The target is SitA, the binding protein of a manganese ABC transporter from Bacilli: MIAKDPKNKEFYTKNLTSYINKLDKLDQEAKQKFSKIPENKKLIVTSEGCFKYFSKAYGVPSAYIWEINTEEEGTPEQTTSLVRKLKEGPTPSALFVESSVDDRPMKTISKETGISIYSKIFTDSIANKGEEGDSYYSMMKWNLDKIAEGLSQ

The starting design is a 74-residue minibinder with three helices: GRKRKKVSAFDVFWMFLMFMKEFLKNDEVNPDNVEEILEEMQEEAVKKAQKDGYSEEQVEEYMEEFMEEFFEAN

This is the structural model for those sequences.
């Protein structure tokens, strides 16, 4: 379906191969960076619970304020629960906020725990055209770089 | 039916990468098999969404968007 034009099959094959190689390199670099993070700091903290496959891929547990399918987002109970969890440990050196959500709940977590919000991350949509993260490759690179940087502090 | 969970593009991207690596272990990508490989990846991603209770529609849509991006590469 995607490769419907026969004269373009070699072009698509070359582009796919090149793209896969770029992704594999990015993946290997991320694995190296994440492997160096101490276990007591190895926790990605975001607003929504949308990092299940990421957590498996890199061995980085996740914690969040609300489940991705919940109707109530950022309640006092949810924020209090996450603050308690972060004080018990693991306690990462950075928090993250998705570009697509209200950042006020995570700002409350940051204030209550003293852990800074290091960067926005992209989960449901890429950045605006011309900005960092405006393709799926650059979204991945941004997220991986920022998460590794923040957790390595 | 079951209620289908929302899934993020970021997580679907990791599903895409995982399947791509698995398919590449078995065969090289070439002009003769590239279309089949892409179709199988999309089928496997939808099957995983069904199994995990995620929106098949969102997974299919994100997979199509991921595949379109590499047409712009190089």
């Amino acid at each position: 379906m995607i490769a419907k034009d026969p004269k373009n099959k070699e072009f698509y094959t070359k582009n796919l191969t090149s793209y896969i190689n770029k992704l594999d390199k990015l993946d290997q670099e991320a694995k190296q960076k994440f492997s160096k993070i101490p276990e007591n700091k190895k926790l990605i903290v975001t607003s929504e619970g949308c990092f299940k496959y990421f957590s498996k891929a890199y061995g980085v547990p996740s914690a969040y304020i609300w489940e991705i399918n919940t109707e109530e987002e950022g309640t006092p109970e949810q924020t209090t629960s996450l603050v308690r969890k972060l004080k018990e440990g693991p306690t990462p050196s950075a928090l993250f906020v998705e570009s697509s959500v209200d950042d006020r709940p995570m700002k409350t977590i940051s204030k209550e725990t003293g852990i800074s919000i290091y960067s926005k991350i992209f989960t449901d949509s890429i950045a605006n055209k011309g900005e960092e993260g405006d393709s799926y490759y650059s979204m991945m690179k941004w997220n991986l770089d920022k998460i590794a940087e923040g957790l390595s502090q | 039916g079951r209620k289908r969970k929302k899934v993020s593009a970021f997580d679907v991207f990791w599903m895409f990468l995982m399947f791509m690596k698995e398919f590449l272990k078995n065969d090289e990508v070439n002009p003769d098999n590239v279309e089949e490989i892409l179709e199988e990846m999309q089928e496997e991603a939808v099957k995983k969404a069904q199994k995990d209770g995620y929106s098949e529609e969102q997974v299919e849509e994100y997979m199509e968007e991921f595949m379109e991006e590499f047409f712009e590469a190089n």

The site on the target is mostly helical. It includes an aromatic patch (Phe51, Tyr53, Phe54, Tyr58) beside Met140, a long helix running past Leu16, Tyr19, Leu23 and Asp27, and loops around Ile68 and Thr123. The binder's first helix supplies much of the interface, helped by the other two.

All structures and binding effects here are predicted by computation, not measured in a lab. Each design is compared with the parent, the best design so far. Mutated residues belong to the binder, and the residues they touch belong to the target.

## Design 1: Phe16→Tyr + Ala73→Glu

Phe16, in the first helix, rests against the target's Tyr19 and Leu23, while Ala73, in the tail, grazes Asn15. The pair is predicted to be tolerated, with no gain, so the parent stays. Neither new residue keeps a steady target contact, which suggests that the original contacts contribute little.

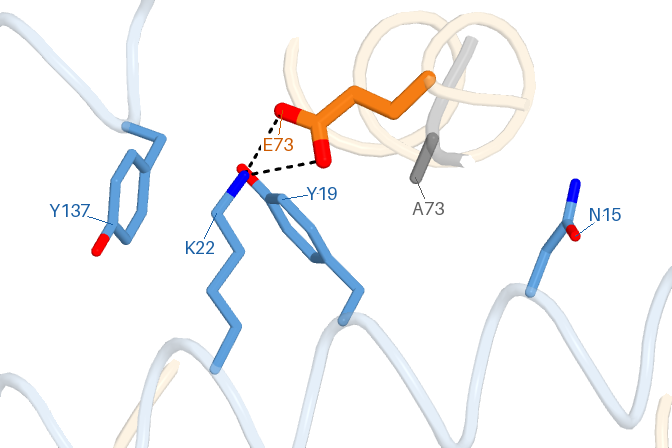
Ala73→Glu near target Asn15, Tyr19 and Lys22, with the old side chain gray, the new one orange and target residues blue. These views use one predicted model apiece and draw its polar contacts as dashes; some don't hold up in repeat predictions, and the text doesn't count them.

## Design 2: Lys5→Ile + Phe10→Ala + Pro31→Asn

Lys5 sits near the target's like-charged Lys52. Phe10 nestles among Phe51, Phe54, Met140 and Asn143, and Pro31 touches Lys9, Glu10 and Thr13. This design comes out level in the prediction and is not kept. Ala10 gives up the ring's packing but retains a backbone hydrogen bond to target Thr123. New hydrogen bonds from Asn31 to Lys9 and Thr13, and removal of the charge repulsion, may compensate.

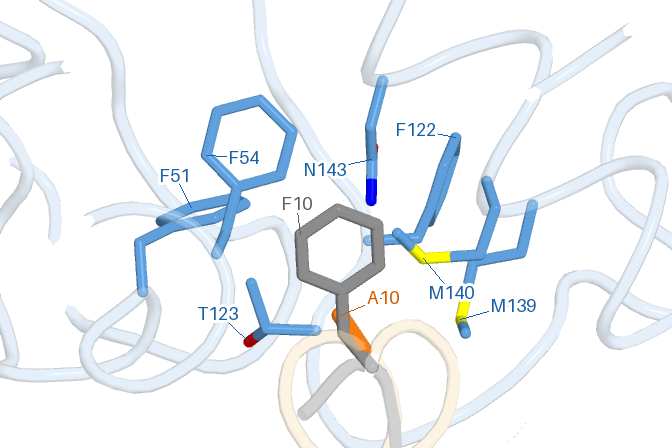
Phe10→Ala among target Phe51, Phe54, Thr123 and Met140.

## Design 3: Phe70→Ile

Phe70, in the third helix, lies against the target's Leu16 and Tyr19 and makes a backbone hydrogen bond to Asn15. The mutant is predicted to bind more tightly and becomes the parent. Ile70 keeps those contacts and adds packing against Asn15. A compact, branched side chain probably fits this helix surface better than a ring.

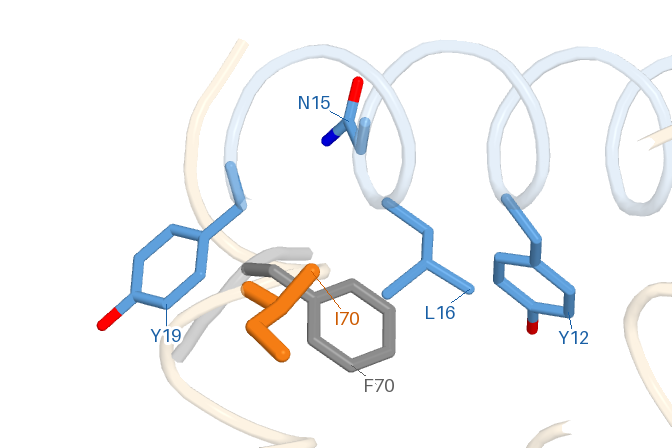
Phe70→Ile beside target Asn15, Leu16 and Tyr19.

## Design 4: Phe16→Tyr + Leu17→Asn

Both old residues touch the target's Leu23, and Leu17 also reaches Asp27. Predicted binding is weaker, so the mutations are dropped. Tyr16 again has no steady partner, and Asn17 touches only Leu23. Since Tyr16 was tolerated earlier, the likelier cause is polar Asn17 facing a hydrophobic leucine.

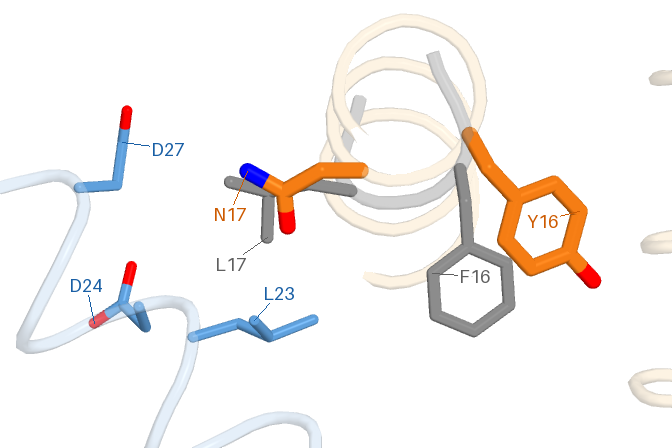
Leu17→Asn and Phe16→Tyr near target Leu23, Asp24 and Asp27.

## Design 5: Phe10→Ile + Val34→Ala

Phe10 occupies the pocket by the target's Phe51 and Phe54, and Val34, in the second helix, touches Tyr12. The design falls behind in the prediction and is discarded. Both replacements keep their packing partners, but Ile10 loses the backbone hydrogen bond to target Thr123. Ala10 kept that bond, so it may matter more than side-chain size, although Ala34 could share the blame.

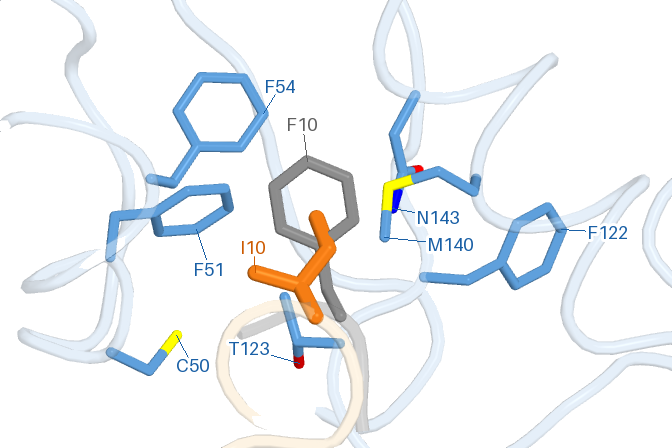
Phe10→Ile among target Phe51, Phe54, Thr123 and Asn143.

## Design 6: Lys48→Tyr + Glu69→Ile

Lys48 leans on the target's Tyr53, close to the like-charged Lys56. Glu69 hydrogen-bonds to Tyr19 and to the backbone of Tyr136 and Tyr137. The combination is predicted to be damaging, and the parent stands. Tyr48 makes a backbone hydrogen bond to Tyr53, while Ile69 merely touches Tyr136. Isoleucine cannot replace a carboxylate's hydrogen bonds, which plausibly explains the loss.

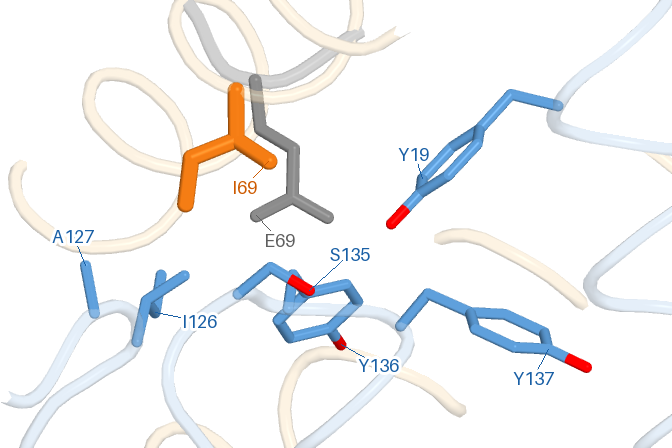
Glu69→Ile beside target Tyr19, Tyr136 and Tyr137.

## Design 7: Phe16→Asp + Asn30→Met

Phe16 contacts the target's Leu23, and the loop residue Asn30 makes a backbone hydrogen bond to Thr13. The design comes out far behind in the prediction and is dropped. It has no reliable binding pose, so contacts cannot explain the result. Placing a charge on a hydrophobic helix face is one possible cause, and disturbing the loop is another.

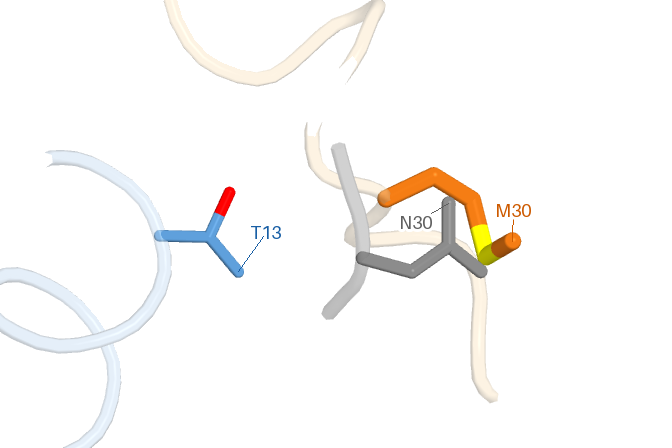
Asn30→Met near target Thr13.

## Design 8: Lys5→Ile + Ala73→Tyr

Lys5 only brushes the target's Ile68 and Asn69, while the Ala73 backbone hydrogen-bonds to Asn15. This version is predicted to bind more weakly and is set aside. Ile5 stays peripheral, and Tyr73 trades the hydrogen bond for packing on Tyr19. Ile5 was tolerated before, so the bulky tyrosine displacing the tail is the stronger suspect.

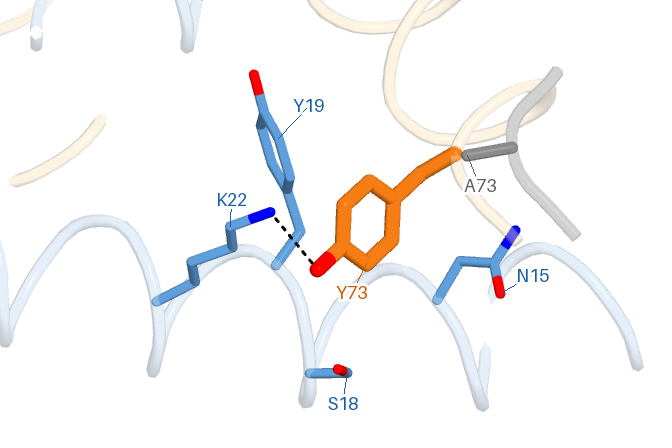
Ala73→Tyr near target Asn15, Tyr19 and Lys22.

## Design 9: Lys6→Arg + Phe13→Met + Lys21→Met

Lys6 forms salt bridges with the target's Glu48 and Asp124, as Lys21 does with Asp24 and Asp27. Phe13 touches Tyr19, Leu23 and Met140. Predicted binding hardly changes, and the parent remains. Arg6 preserves its salt bridges, Met13 settles against Tyr136 and Met140, and Met21 touches Asp24. The salt bridges at position 21 may be dispensable, unless other changes mask their loss.

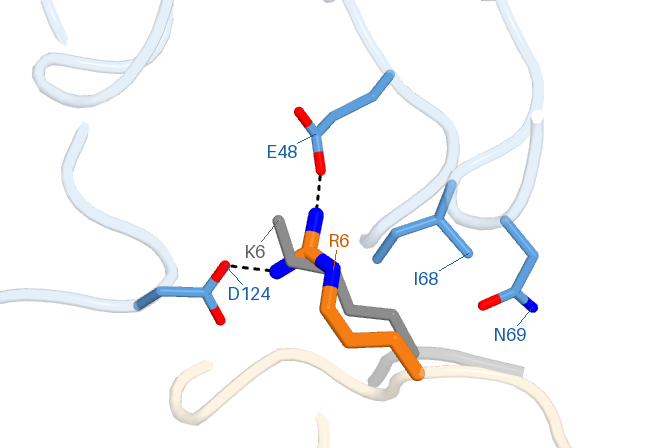
Lys6→Arg beside target Glu48, Asn69 and Asp124.

## Design 10: Met20→Leu + Lys48→Glu + Glu69→Ala

Met20 covers the target's Leu16 and Ile20, Lys48 touches Tyr53, and Glu69 bonds to Tyr19 and the Tyr136–Tyr137 backbone. Together the mutations are predicted to be damaging, and none is kept. Leu20 no longer reaches Leu16, Glu48 still touches Tyr53, and Ala69 loses the hydrogen bonds. Removing Glu69 is again a likely cause, though not an isolated one.

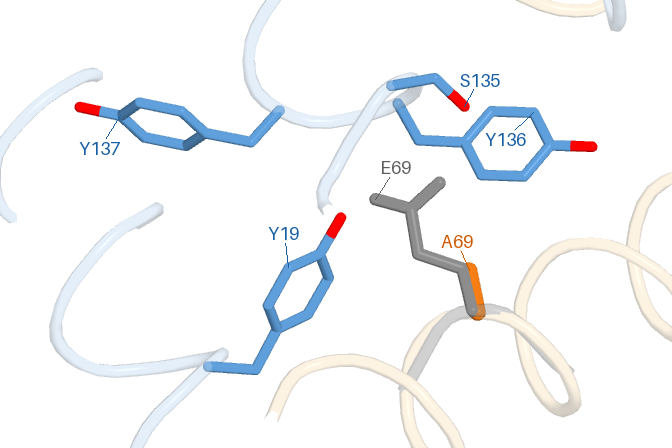
Glu69→Ala beside target Tyr19, Ser135, Tyr136 and Tyr137.

## Design 11: Phe10→Tyr + Glu69→Ala

Phe10 sits in the pocket next to the target's Thr123, and Glu69 holds its hydrogen bonds around Tyr136. The parent is retained, as this design is predicted to bind more weakly. Tyr10 loses both Phe51 and the Thr123 backbone bond, and Ala69 has no steady contact. Both losses echo earlier setbacks, so either could be responsible.

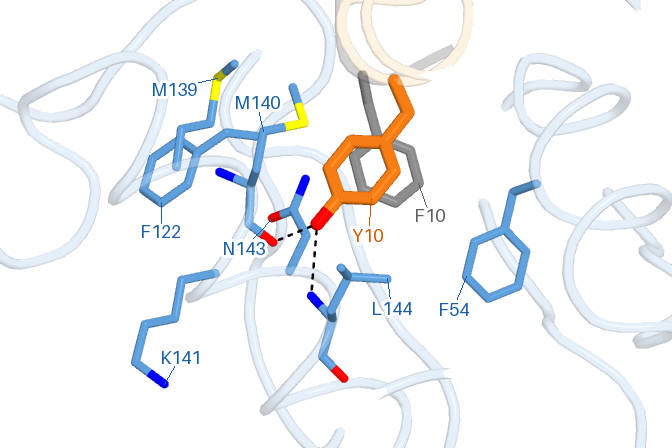
Phe10→Tyr among target Phe54, Met140 and Asn143.

## Design 12: Asp11→Gly + Pro31→Phe + Glu35→Lys

Asp11 hydrogen-bonds to the target backbone at Lys52, Tyr53 and Phe54. Pro31 touches Lys9, Glu10 and Thr13, and Glu35 skims Lys9. Predicted binding is much weaker, and the design is dropped. Gly11 loses all those bonds, Phe31 contacts only Thr13, and Lys35 grazes Ala3. Asp11 probably caps the start of a target helix, a job glycine cannot do, though the other mutations may contribute.

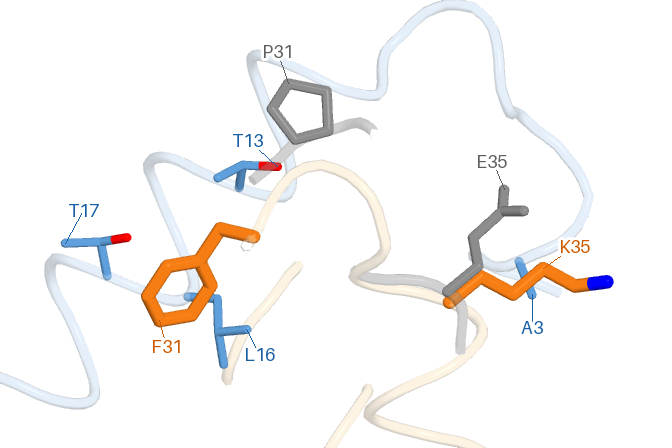
Pro31→Phe and Glu35→Lys near target Ala3 and Thr13, with the old binder superimposed on the new pose.

## Design 13: Lys6→Tyr

Lys6, in the binder's first loop, touches the target's Ile68 and pairs with Glu48 and Asp124. The mutation is predicted to be tolerated without helping, so it is not adopted. Tyr6 lies against Ile68 and Asn69 and hydrogen-bonds to Asp124. These contacts apparently substitute for the salt bridges.

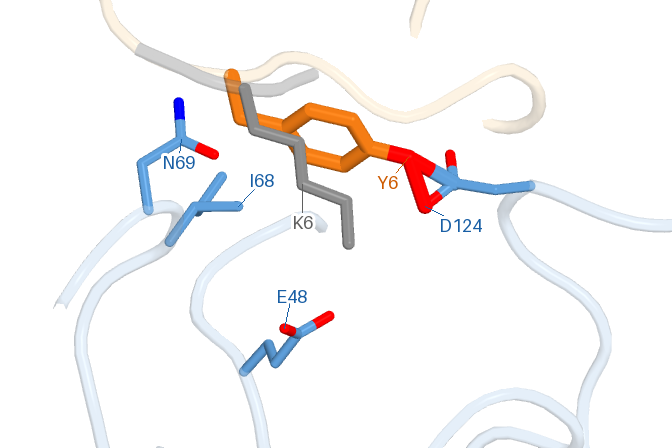
Lys6→Tyr beside target Glu48, Ile68, Asn69 and Asp124.

## Design 14: Met20→Asn + Ile70→Met

Both old residues touch the target's Leu16, with Met20 also reaching Ile20, and Ile70 reaching Asn15 and Tyr19. This pair comes out behind in the prediction and is discarded. Asn20 loses Leu16, as Leu20 did, and Met70 loses its contacts with Asn15. Poorer coverage of this helix is a reasonable explanation.

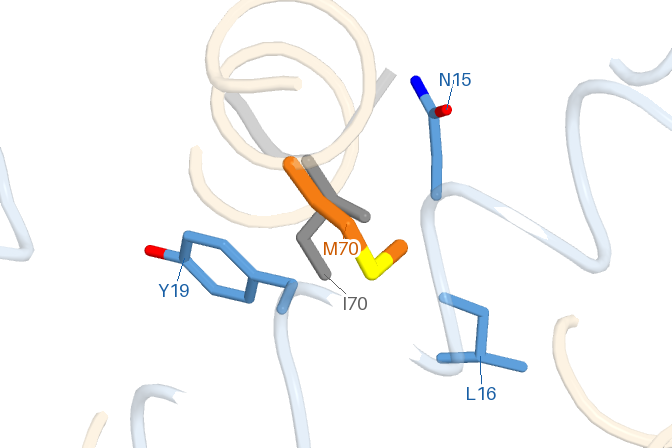
Ile70→Met beside target Asn15, Leu16 and Tyr19.

## Design 15: Trp14→Met + Lys21→Met

Trp14 contacts the target's Asp27, Phe54, Tyr58 and Met140. Lys21 pairs with Asp24 and Asp27 but lies near the like-charged Lys31. The combination is predicted to be advantageous and becomes the parent. Met14 packs against Tyr53, Phe54, Tyr58 and Met140, while Met21 lies along Leu23, Asp24 and Asp27. Flexible methionines may follow this surface more closely, although neither mutation is tested alone.

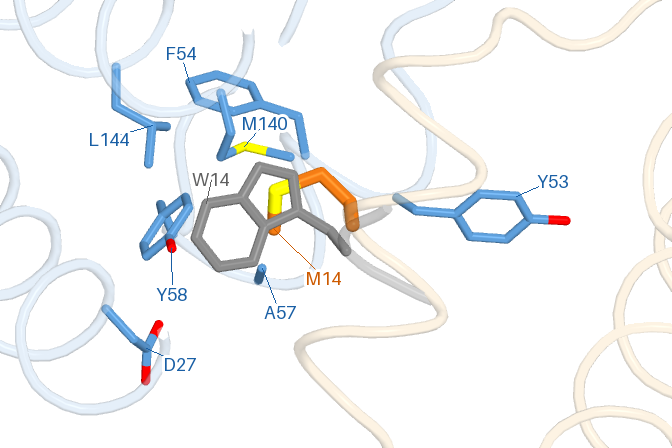
Trp14→Met among target Tyr53, Phe54, Tyr58 and Met140.

## Design 16: Asn74→Gln

Asn74, the binder's last residue, has no steady target contact. The prediction is essentially unchanged, and the parent stays. Gln74 reaches the target's Phe11 and hydrogen-bonds to Asn15, but contacts from a mobile chain end probably count for little.

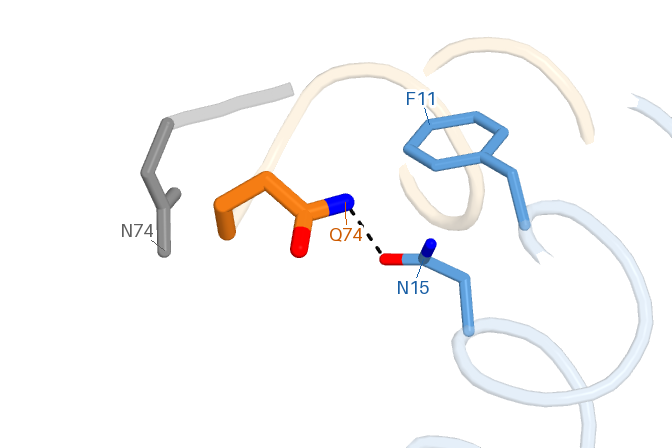
Asn74→Gln near target Phe11 and Asn15.

## Design 17: Ser8→Asn + Asn74→Gln

Ser8 touches the target's Thr123 and hydrogen-bonds to the Cys50 backbone, while Asn74 hangs free. Both mutations together are predicted to be tolerated, but are not carried forward. Asn8 reproduces the serine's contacts, suggesting that either small polar residue serves. Gln74 finds no steady partner this time.

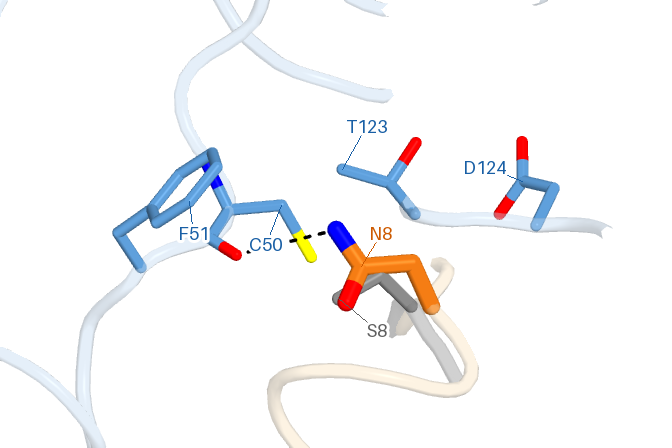
Ser8→Asn beside target Cys50 and Thr123.

## Design 18: Leu24→Lys + Lys48→Gly + Phe66→Leu

Leu24 touches the target's Ile20 and Asp24, Lys48 rests on Tyr53 near Lys56, and Phe66 contacts Tyr136. The design comes out ahead in the prediction and becomes the parent. Lys24 keeps its packing and adds a salt bridge to Asp24, Gly48 removes the charge near Lys56, and Leu66 shifts to Tyr19. Better charge matching may explain the gain, but the three effects cannot be separated.

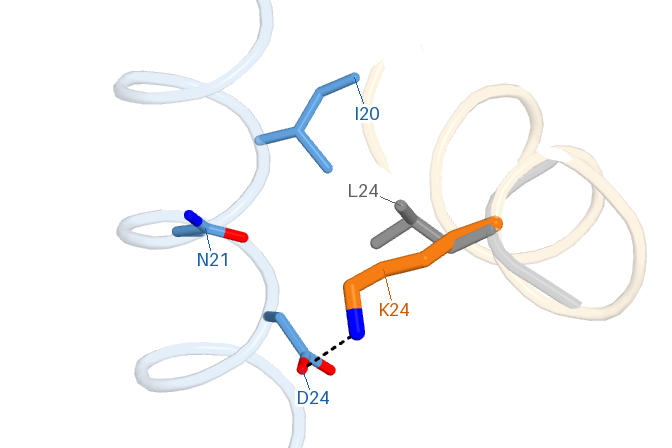
Leu24→Lys beside target Ile20, Asn21 and Asp24.

## What the predictions favor

The best design overall is design 18: GRKRKKVSAFDVFMMFLMFMMEFKKNDEVNPDNVEEILEEMQEEAVKGAQKDGYSEEQVEEYMEELMEEIFEAN

It carries Trp14→Met + Lys21→Met + Leu24→Lys + Lys48→Gly + Phe66→Leu + Phe70→Ile and is predicted to bind much more tightly than the start, with a confidently modelled interface.

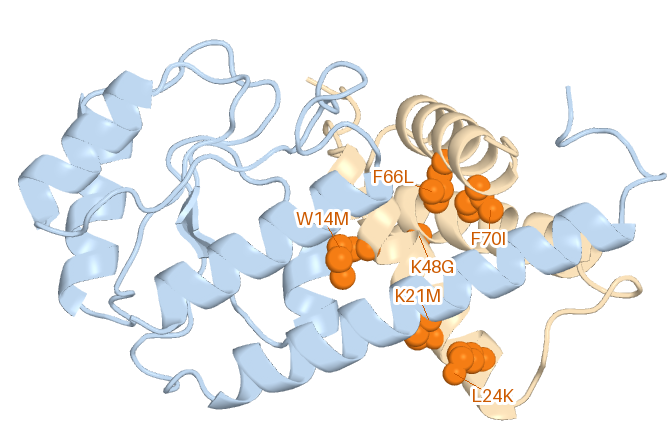
The final complex, with the target pale blue, the binder pale orange and side chains that differ from the start as orange spheres.

The predictions favor two acidic anchors on the binder: Asp11 against the target's Lys52–Phe54 backbone, and Glu69 against Tyr19 and the Tyr136–Tyr137 backbone. Every design replacing either falls behind, though always alongside other mutations. Binder position 10 appears to need its backbone bond to target Thr123, which phenylalanine and alanine both preserve.

Elsewhere, the predictions favor moderately sized hydrophobic side chains on the binder: Met14 in the aromatic patch, Leu17 and Met21 over target Leu23, Met20 against target Ile20, and Ile70 by target Asn15 and Tyr19. Binder Lys24 suits target Asp24, while positions 6, 8 and 74 allow some variety.

On this evidence, avoid removing the anchors, putting small polar or charged residues at binder positions 16, 17 and 20, or placing a bulky ring at position 73.